# Side-chain preferences of a minibinder against shikimate kinase

A loop tryptophan offered its broad aromatic face to the binder at an otherwise largely helical and stranded site on the target, shikimate kinase from *Litorivicinus lipolyticus*. All structures and outcomes here were computed predictions, which real binding may not follow.

Target sequence: MGSGKSTIGYRLAQSLDWAFCDTDKQIEEATGADIPWIFEKEGEAGFRRRERTALLDSLGRRGSIVSTGGGVVELAENRADLIASDAFVIYLKATPAELARRVGNDPNRPLLQGDDPVAVLTRLLNRRGAWYEAVASHTAHTDRMNPKTLSDSLLERIATL

Starting 91-residue minibinder: SDDLADIPDLDAQDIGLIIIRIRPEEIVALAARAARAEADGDDYADKRFVPQPDGSALVVDPNGRPLETFSPRRVRRLYRRGIERILRRNR

Backbone model:
Amino acid sequence: MGSGKSTIGYRLAQSLDWAFCDTDKQIEEATGADIPWIFEKEGEAGFRRRERTALLDSLGRRGSIVSTGGGVVELAENRADLIASDAFVIYLKATPAELARRVGNDPNRPLLQGDDPVAVLTRLLNRRGAWYEAVASHTAHTDRMNPKTLSDSLLERIATL
Amino acid sequence: SDDLADIPDLDAQDIGLIIIRIRPEEIVALAARAARAEADGDDYADKRFVPQPDGSALVVDPNGRPLETFSPRRVRRLYRRGIERILRRNR
């Protein structure tokens, strides 16, 4: 299991005895379809509308840790809502090389497996990185950190709120 | 053009945000856990802690009768100690 947002989010929720929610999984459960199928049938715009609905629901939750997909920052309305909210928003930042290592053996990512994944992830972060930074209350630099150390450091940060 | 938004697998990977709503209710809930853990016996075992607009917490019995008010400073101190207890258990 990787050191990404869902793994860390789950660890935080277990530590705090809170519910854990993953917005991408919520979308898949609500539709009965996986995300690639939703893109095929409804296009990006359809997925972004579903993603926005899941985000707004998440911002209303109590006693829960919510992890989102990376595309949540694509809609300006989502960025505005995150900035305006009283939520504590954590961006788990990693270099493209580190992200490539985390996903390197995933057979469900053929584009990343067949292409230069560092180049693809670099383009992704060039497009989205400033948006992640802008909406985040806290940016954690996660390169070379194991999940327990990262989760504990985030709990220490949460204690100061 | 080379539109990364057309690659749905990228939206389902580990890149993303963790969102936490830490409202007065969450602060008071963690403070209550710490208060219960630090008490001798069962002083707070069956009590409810109700956040107040000023950051204090009203402690009530199971019937809703007021017993005590924790000051905002005490609530925040217990909140921090509650998380510190979690960190010690994680070691």
């Amino acid at each position: 299991m990787g050191s990404g947002k869902s793994t860390i989010g789950y660890r935080l929720a277990q530590s705090l005895d809170w519910a854990f929610c993953d917005t991408d999984k919520q979308i898949e459960e609500a539709t009965g379809a996986d995300i690639p199928w939703i893109f095929e049938k409804e296009g990006e715009a359809g997925f972004r509308r579903r993603e926005r609905t899941a985000l707004l629901d998440s911002l209303g939750r109590r006693g829960s840790i919510v992890s989102t997909g990376g595309g949540v920052v694509e809609l300006a309305e989502n960025r505005a809502d995150l900035i305006a909210s009283d939520a504590f928003v954590i961006y788990l930042k990693a270099t493209p090389a580190e992200l490539a290592r985390r996903v390197g053996n995933d057979p469900n990512r053929p584009l990343l497996q067949g292409d230069d994944p560092v180049a693809v992830l670099t383009r992704l972060l060039n497009r989205r990185g400033a948006w992640y930074e802008a909406v985040a209350s806290h940016t954690a630099h996660t390169d070379r950190m194991n999940p327990k150390t990262l989760s504990d450091s985030l709990l220490e940060r949460i204690a100061t709120l | 053009s080379d539109d990364l938004a057309d690659i749905p697998d990228l939206d389902a990977q580990d890149i993303g945000l963790i969102i936490i709503r830490i409202r007065p209710e969450e602060i008071v809930a963690l403070a209550a856990r710490a208060a219960r853990a630090e008490a001798d016996g069962d002083d707070y075992a069956d009590k409810r802690f109700v956040p107040q607009p000023d950051g204090s917490a009203l402690v009530v019995d199971p019937n809703g009768r007021p017993l005590e008010t924790f000051s905002p400073r005490r609530v925040r101190r217990l909140y921090r100690r509650g998380i510190e207890r979690i960190l010690r258990r994680n070691r």

Binder residues 17–20 formed a strand paired with target Val66, Thr68, Phe88 and Ile90. The following loop met the tryptophan, target Trp18, while the binder's third helix lay against the target's C-terminal helix.

## Round 1

With Asp9Glu, Ile15Val, Glu25Leu and Arg76Tyr, the design was predicted to bind worse than the start. The smaller Val15 still touched target Leu99 and Tyr132, perhaps filling that space less well. Glu9 had no lasting partner, Leu25 reached target Arg62, and Tyr76 hydrogen-bonded to the backbone of target Ala159 and Thr160 instead of Leu161. No single change could be blamed.

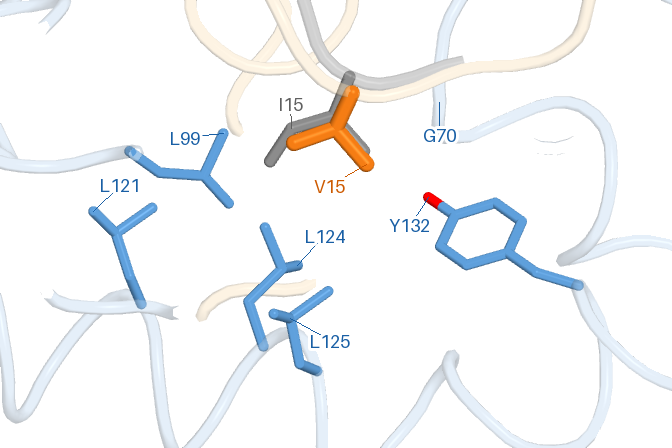
Ile15Val near target Leu99 and Tyr132, with the old side chain gray, the new orange and target residues blue. The close-ups each come from a single predicted structure, whose polar contacts are dashed; only those that persist from model to model count as bonds in the text.

## Round 2

Leu4Ala left predicted binding about the same and was not kept. Alanine retained target Leu124 but lost Arg123, suggesting that this loop position needed little bulk.

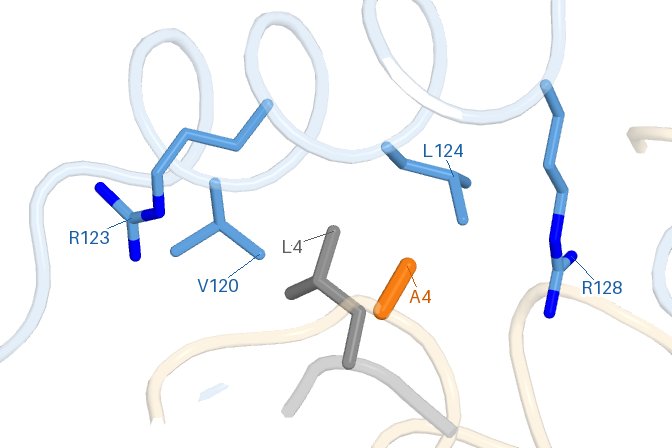
Leu4Ala near target Arg123 and Leu124.

## Round 3

Leu87Phe gave a poorer predicted binder. On the third helix, phenylalanine met the same target residues, Asp152, Leu155 and Glu156, but binder Ile86 lost target Leu16 and binder Asn90 lost its hydrogen bond to target Asp152. The rigid ring may have unsettled the helix's fit.

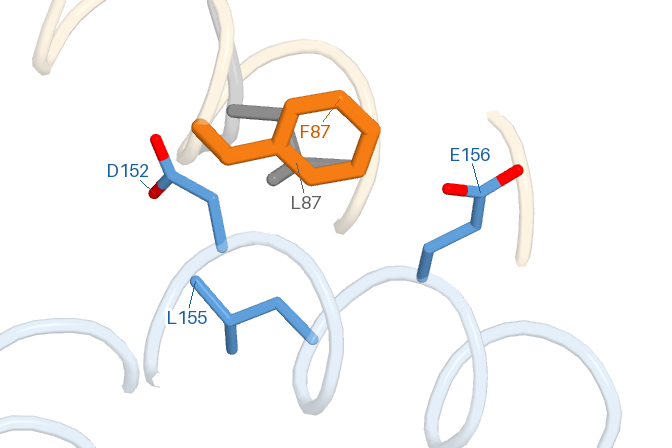
Leu87Phe beside target Asp152, Leu155 and Glu156.

## Round 4

The Arg80Asn variant was predicted to bind worse. Arginine had rested against target Ala159, which asparagine only grazed, probably being too short to span the gap between the helices.

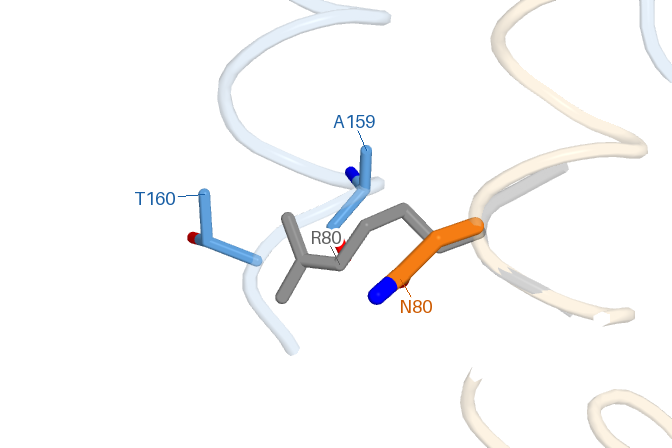
Arg80Asn near target Ala159 and Thr160.

## Round 5

Ile22Pro produced a better predicted binder, which became the running best. This loop residue stayed against target Trp18, gave up Leu161 and gained a hydrogen bond from its backbone to target Arg62. Proline restricts backbone rotation and may have held the loop in a suitable shape.

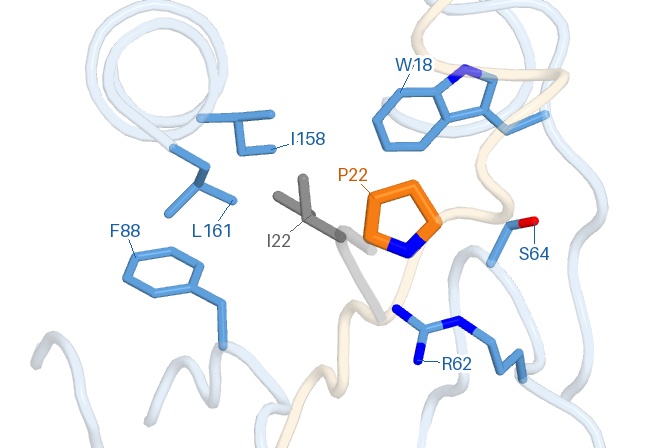
Ile22Pro among target Trp18, Arg62 and Leu161.

## Round 6

Together, Asp3Asn, Asp14Tyr, Arg23Ser and Glu26Asn made a better predicted binder, and all were carried forward with Pro22. In the first helix, position 14 exchanged a salt bridge to target Arg109 for packing against Arg102, whose flat guanidinium group can suit an aromatic neighbour.

Position 3 lost its salt bridge to target Arg123, and Ser23 stayed against target Arg62. Asn26 kept target Trp18, trading a hydrogen bond to Ser64 for contact with Gly63. The gain could be assigned only to the group.

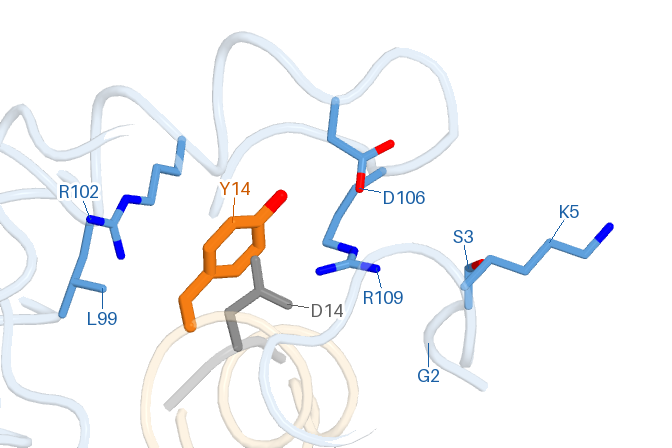
Asp14Tyr near target Arg102 and Arg109.

## Round 7

A variant carrying Asp11His, Pro22Val, Ser23Thr and Leu30Trp was predicted to bind worse than the running best. His11 bonded to the backbone of target Gly70 but lacked aspartate's salt bridge to Arg128, while position 30 moved from target Trp18 to Leu16. Val22 and Thr23 preserved their predecessors' contacts. Lost charge pairing, added bulk or a looser loop could each have contributed.

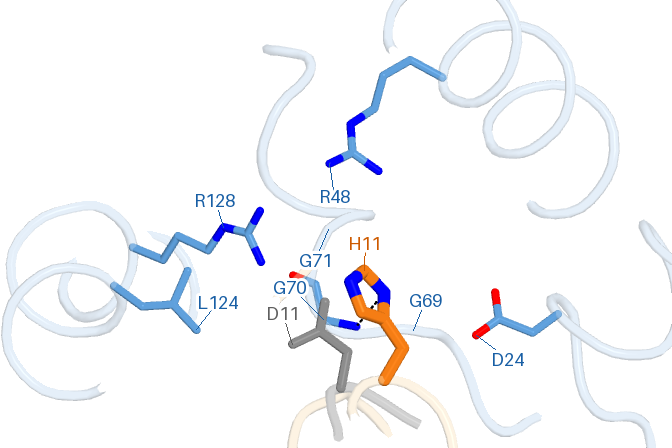
Asp11His near target Gly70 and Arg128.

## Round 8

Ala5Asn, Tyr79Ile, Ile86Ser and Leu87Ala yielded a far poorer predicted binder. Although Asn5 settled against target Phe39 and Glu44, the third helix lost much of its hold: position 79 left target Ile158 and Ala159, position 86 left target Ser15 and Leu16, and Ala87 no longer reached target Leu155. The combined loss of hydrophobic packing was the likeliest cause.

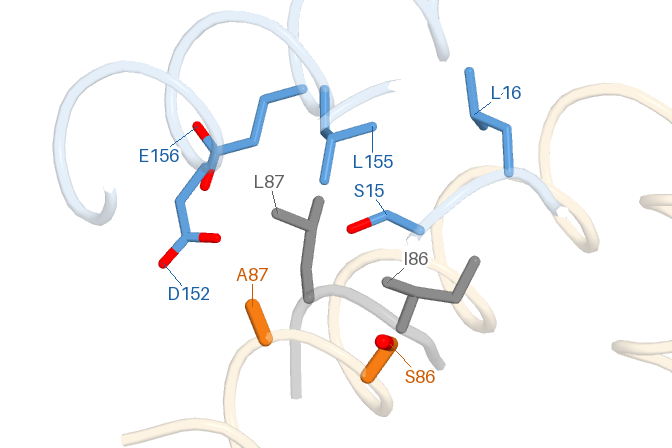
Leu87Ala and Ile86Ser near target Ser15, Leu16 and Leu155.

## Round 9

Ala12Gly made little difference to predicted binding. Alanine had only brushed target Asp24 and residues 68–70; glycine gained a backbone hydrogen bond to target Lys5, possibly offset by greater flexibility. Alanine was retained.

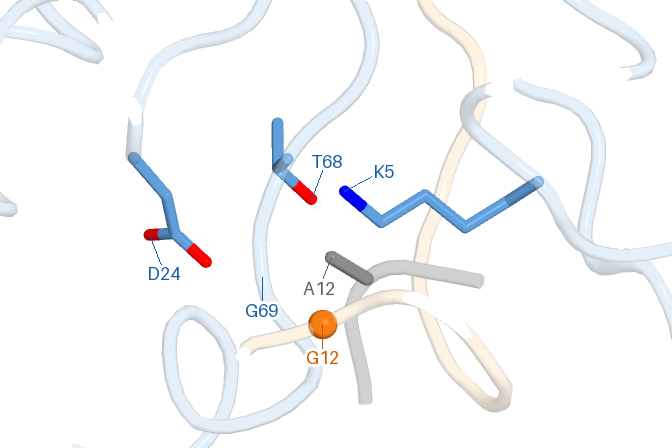
Ala12Gly near target Lys5 and Asp24.

## Round 10

After Leu17Val, Ile18Asp, Asn26Leu and Arg76Tyr, the design was predicted to bind far worse. Strand pairing survived, but Val17 lost target Val72 and Val135. Asp18 exchanged packing on target Ile8, Ile90 and Leu92 for a salt bridge to Lys5 and a hydrogen bond to Ser67, perhaps too little compensation for burying a charge. Leu26 kept the same partners, while position 76 lost its bond to the backbone of target Leu161.

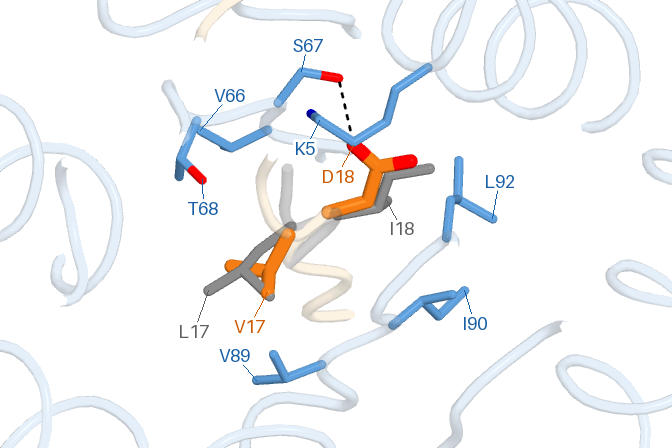
Leu17Val and Ile18Asp among target Lys5, Ser67 and Ile90.

## Round 11

Combining Ile15Leu, Gly16Phe, Arg76Tyr and Leu87Trp gave a far poorer predicted binder. Loop positions 15 and 16 lost their backbone hydrogen bonds to target Gly70 and Leu92, and Leu15 left target Leu99 and Tyr132. Plausibly, no ring could fit where glycine had been. Tyr76 again lacked the bond to target Leu161, whereas Trp87 kept leucine's partners.

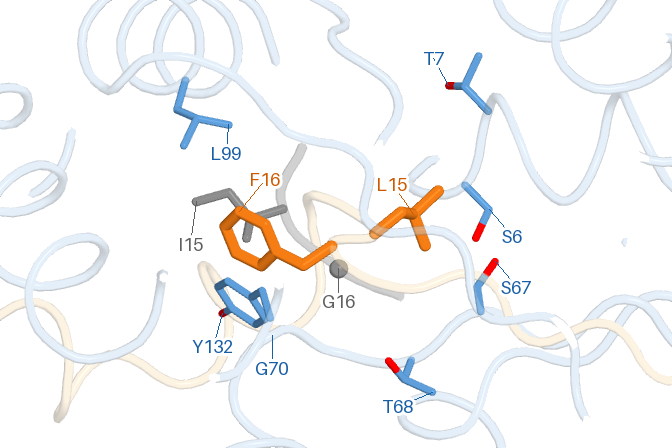
Ile15Leu and Gly16Phe near target Thr68 and Gly70, with the old binder laid onto the new pose.

## Round 12

The Ile18Thr variant was predicted to bind about as well as the running best, which stood. Threonine kept backbone pairing with target Ile90 but lost isoleucine's packing, so the contacts did not fully explain this tolerance. Being uncharged and β-branched, it may have suited the strand better than aspartate.

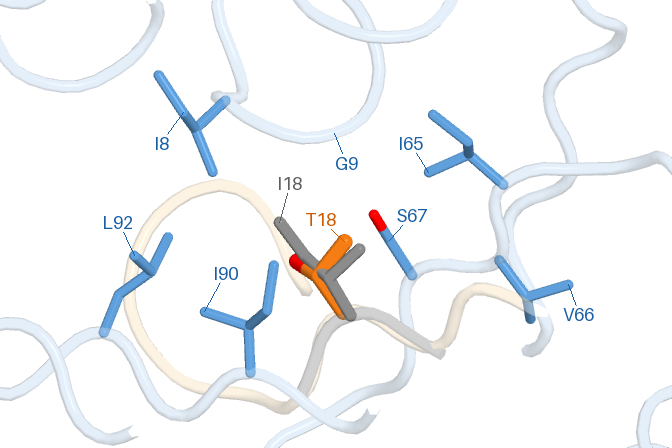
Ile18Thr near target Ile8, Ile90 and Leu92.

## Round 13

Predicted binding was essentially unchanged by Arg91Leu, which was not adopted. Either side chain at the binder's terminus merely skimmed target Lys148.

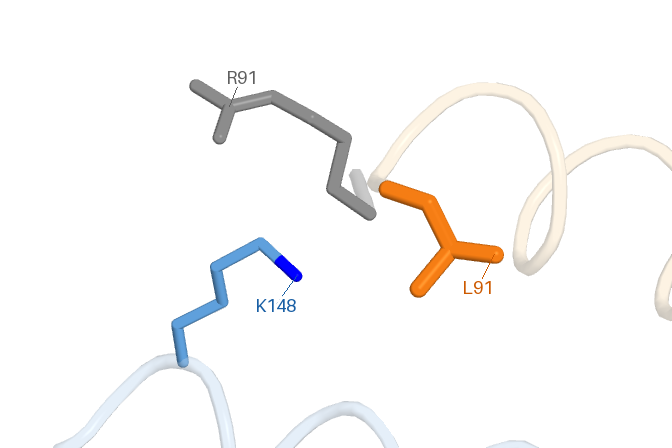
Arg91Leu near target Lys148.

## Round 14

Leu4Ile, Ile7Phe, Leu30Val and Ile86Leu gave a comparable predicted binder and were not kept. Ile4 exchanged target Val120 for Arg128, Phe7 moved from target Leu112 to Leu111, Val30 stayed on target Trp18, and Leu86 loosened from target Ser15 and Leu16. All remained hydrophobic, and small gains and losses may have cancelled.

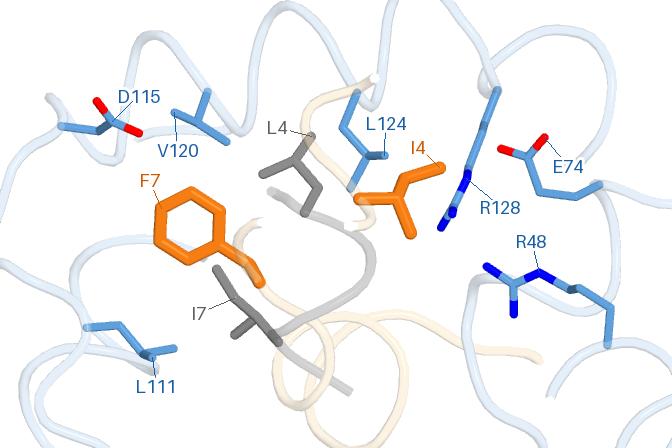
Leu4Ile and Ile7Phe near target Leu111, Leu124 and Arg128.

## Round 15

With Leu4Phe, Asp6Leu, Leu17Arg and Ile86Thr, the design was predicted to bind worse. Arg17 kept backbone pairing with target Thr68 but left Val72, Val89, Tyr91 and Val135 for Tyr132, probably because that nonpolar cluster disfavoured charge. Phe4 traded target Val120 for Arg123, Leu6 gained target Phe39, and Thr86 lost target Leu16.

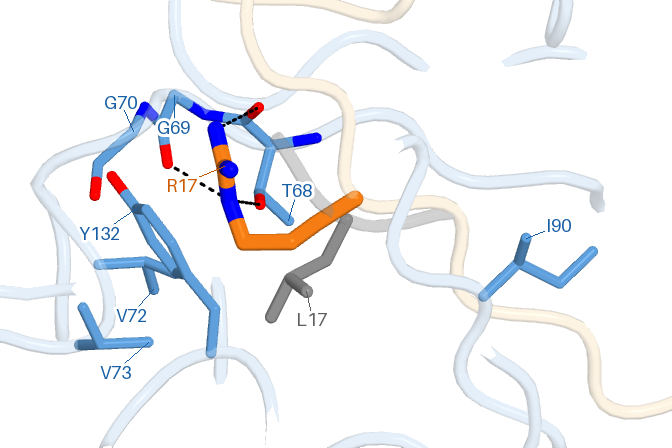
Leu17Arg near target Thr68, Val72 and Tyr132.

## The design and the target's preferences

The best predicted binder overall came from round 6 and carried Asp3Asn, Asp14Tyr, Ile22Pro, Arg23Ser and Glu26Asn.

Final sequence: SDNLADIPDLDAQYIGLIIIRPSPENIVALAARAARAEADGDDYADKRFVPQPDGSALVVDPNGRPLETFSPRRVRRLYRRGIERILRRNR

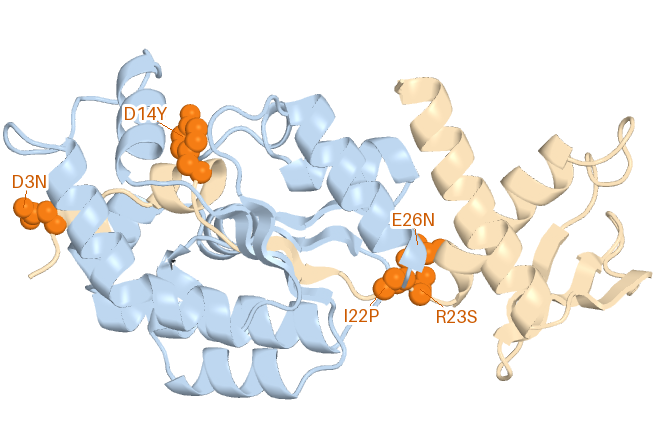
The final complex, with the target pale blue, the binder pale orange and side chains differing from the start as orange spheres.

The predictions favoured backbone pairing through binder positions 15–20, with isoleucine at 15, glycine at 16, leucine at 17 and an uncharged, β-branched residue at 18. They preferred proline at 22 beside target Trp18 and, on the third helix, arginine at 80, leucine at 87 and substantial packing side chains at 79 and 86. Aspartate at 11 and tyrosine at 14 appeared to suit the target's arginines.

Poorer predictions accompanied charge at 17 or 18, bulk at 16, aromatic rings at 76 or 87, and shortened side chains on the third helix. Only the preferences at 22, 80 and 87, and the tolerance of threonine at 18, rested on single changes; the other preferences were inferred from combinations.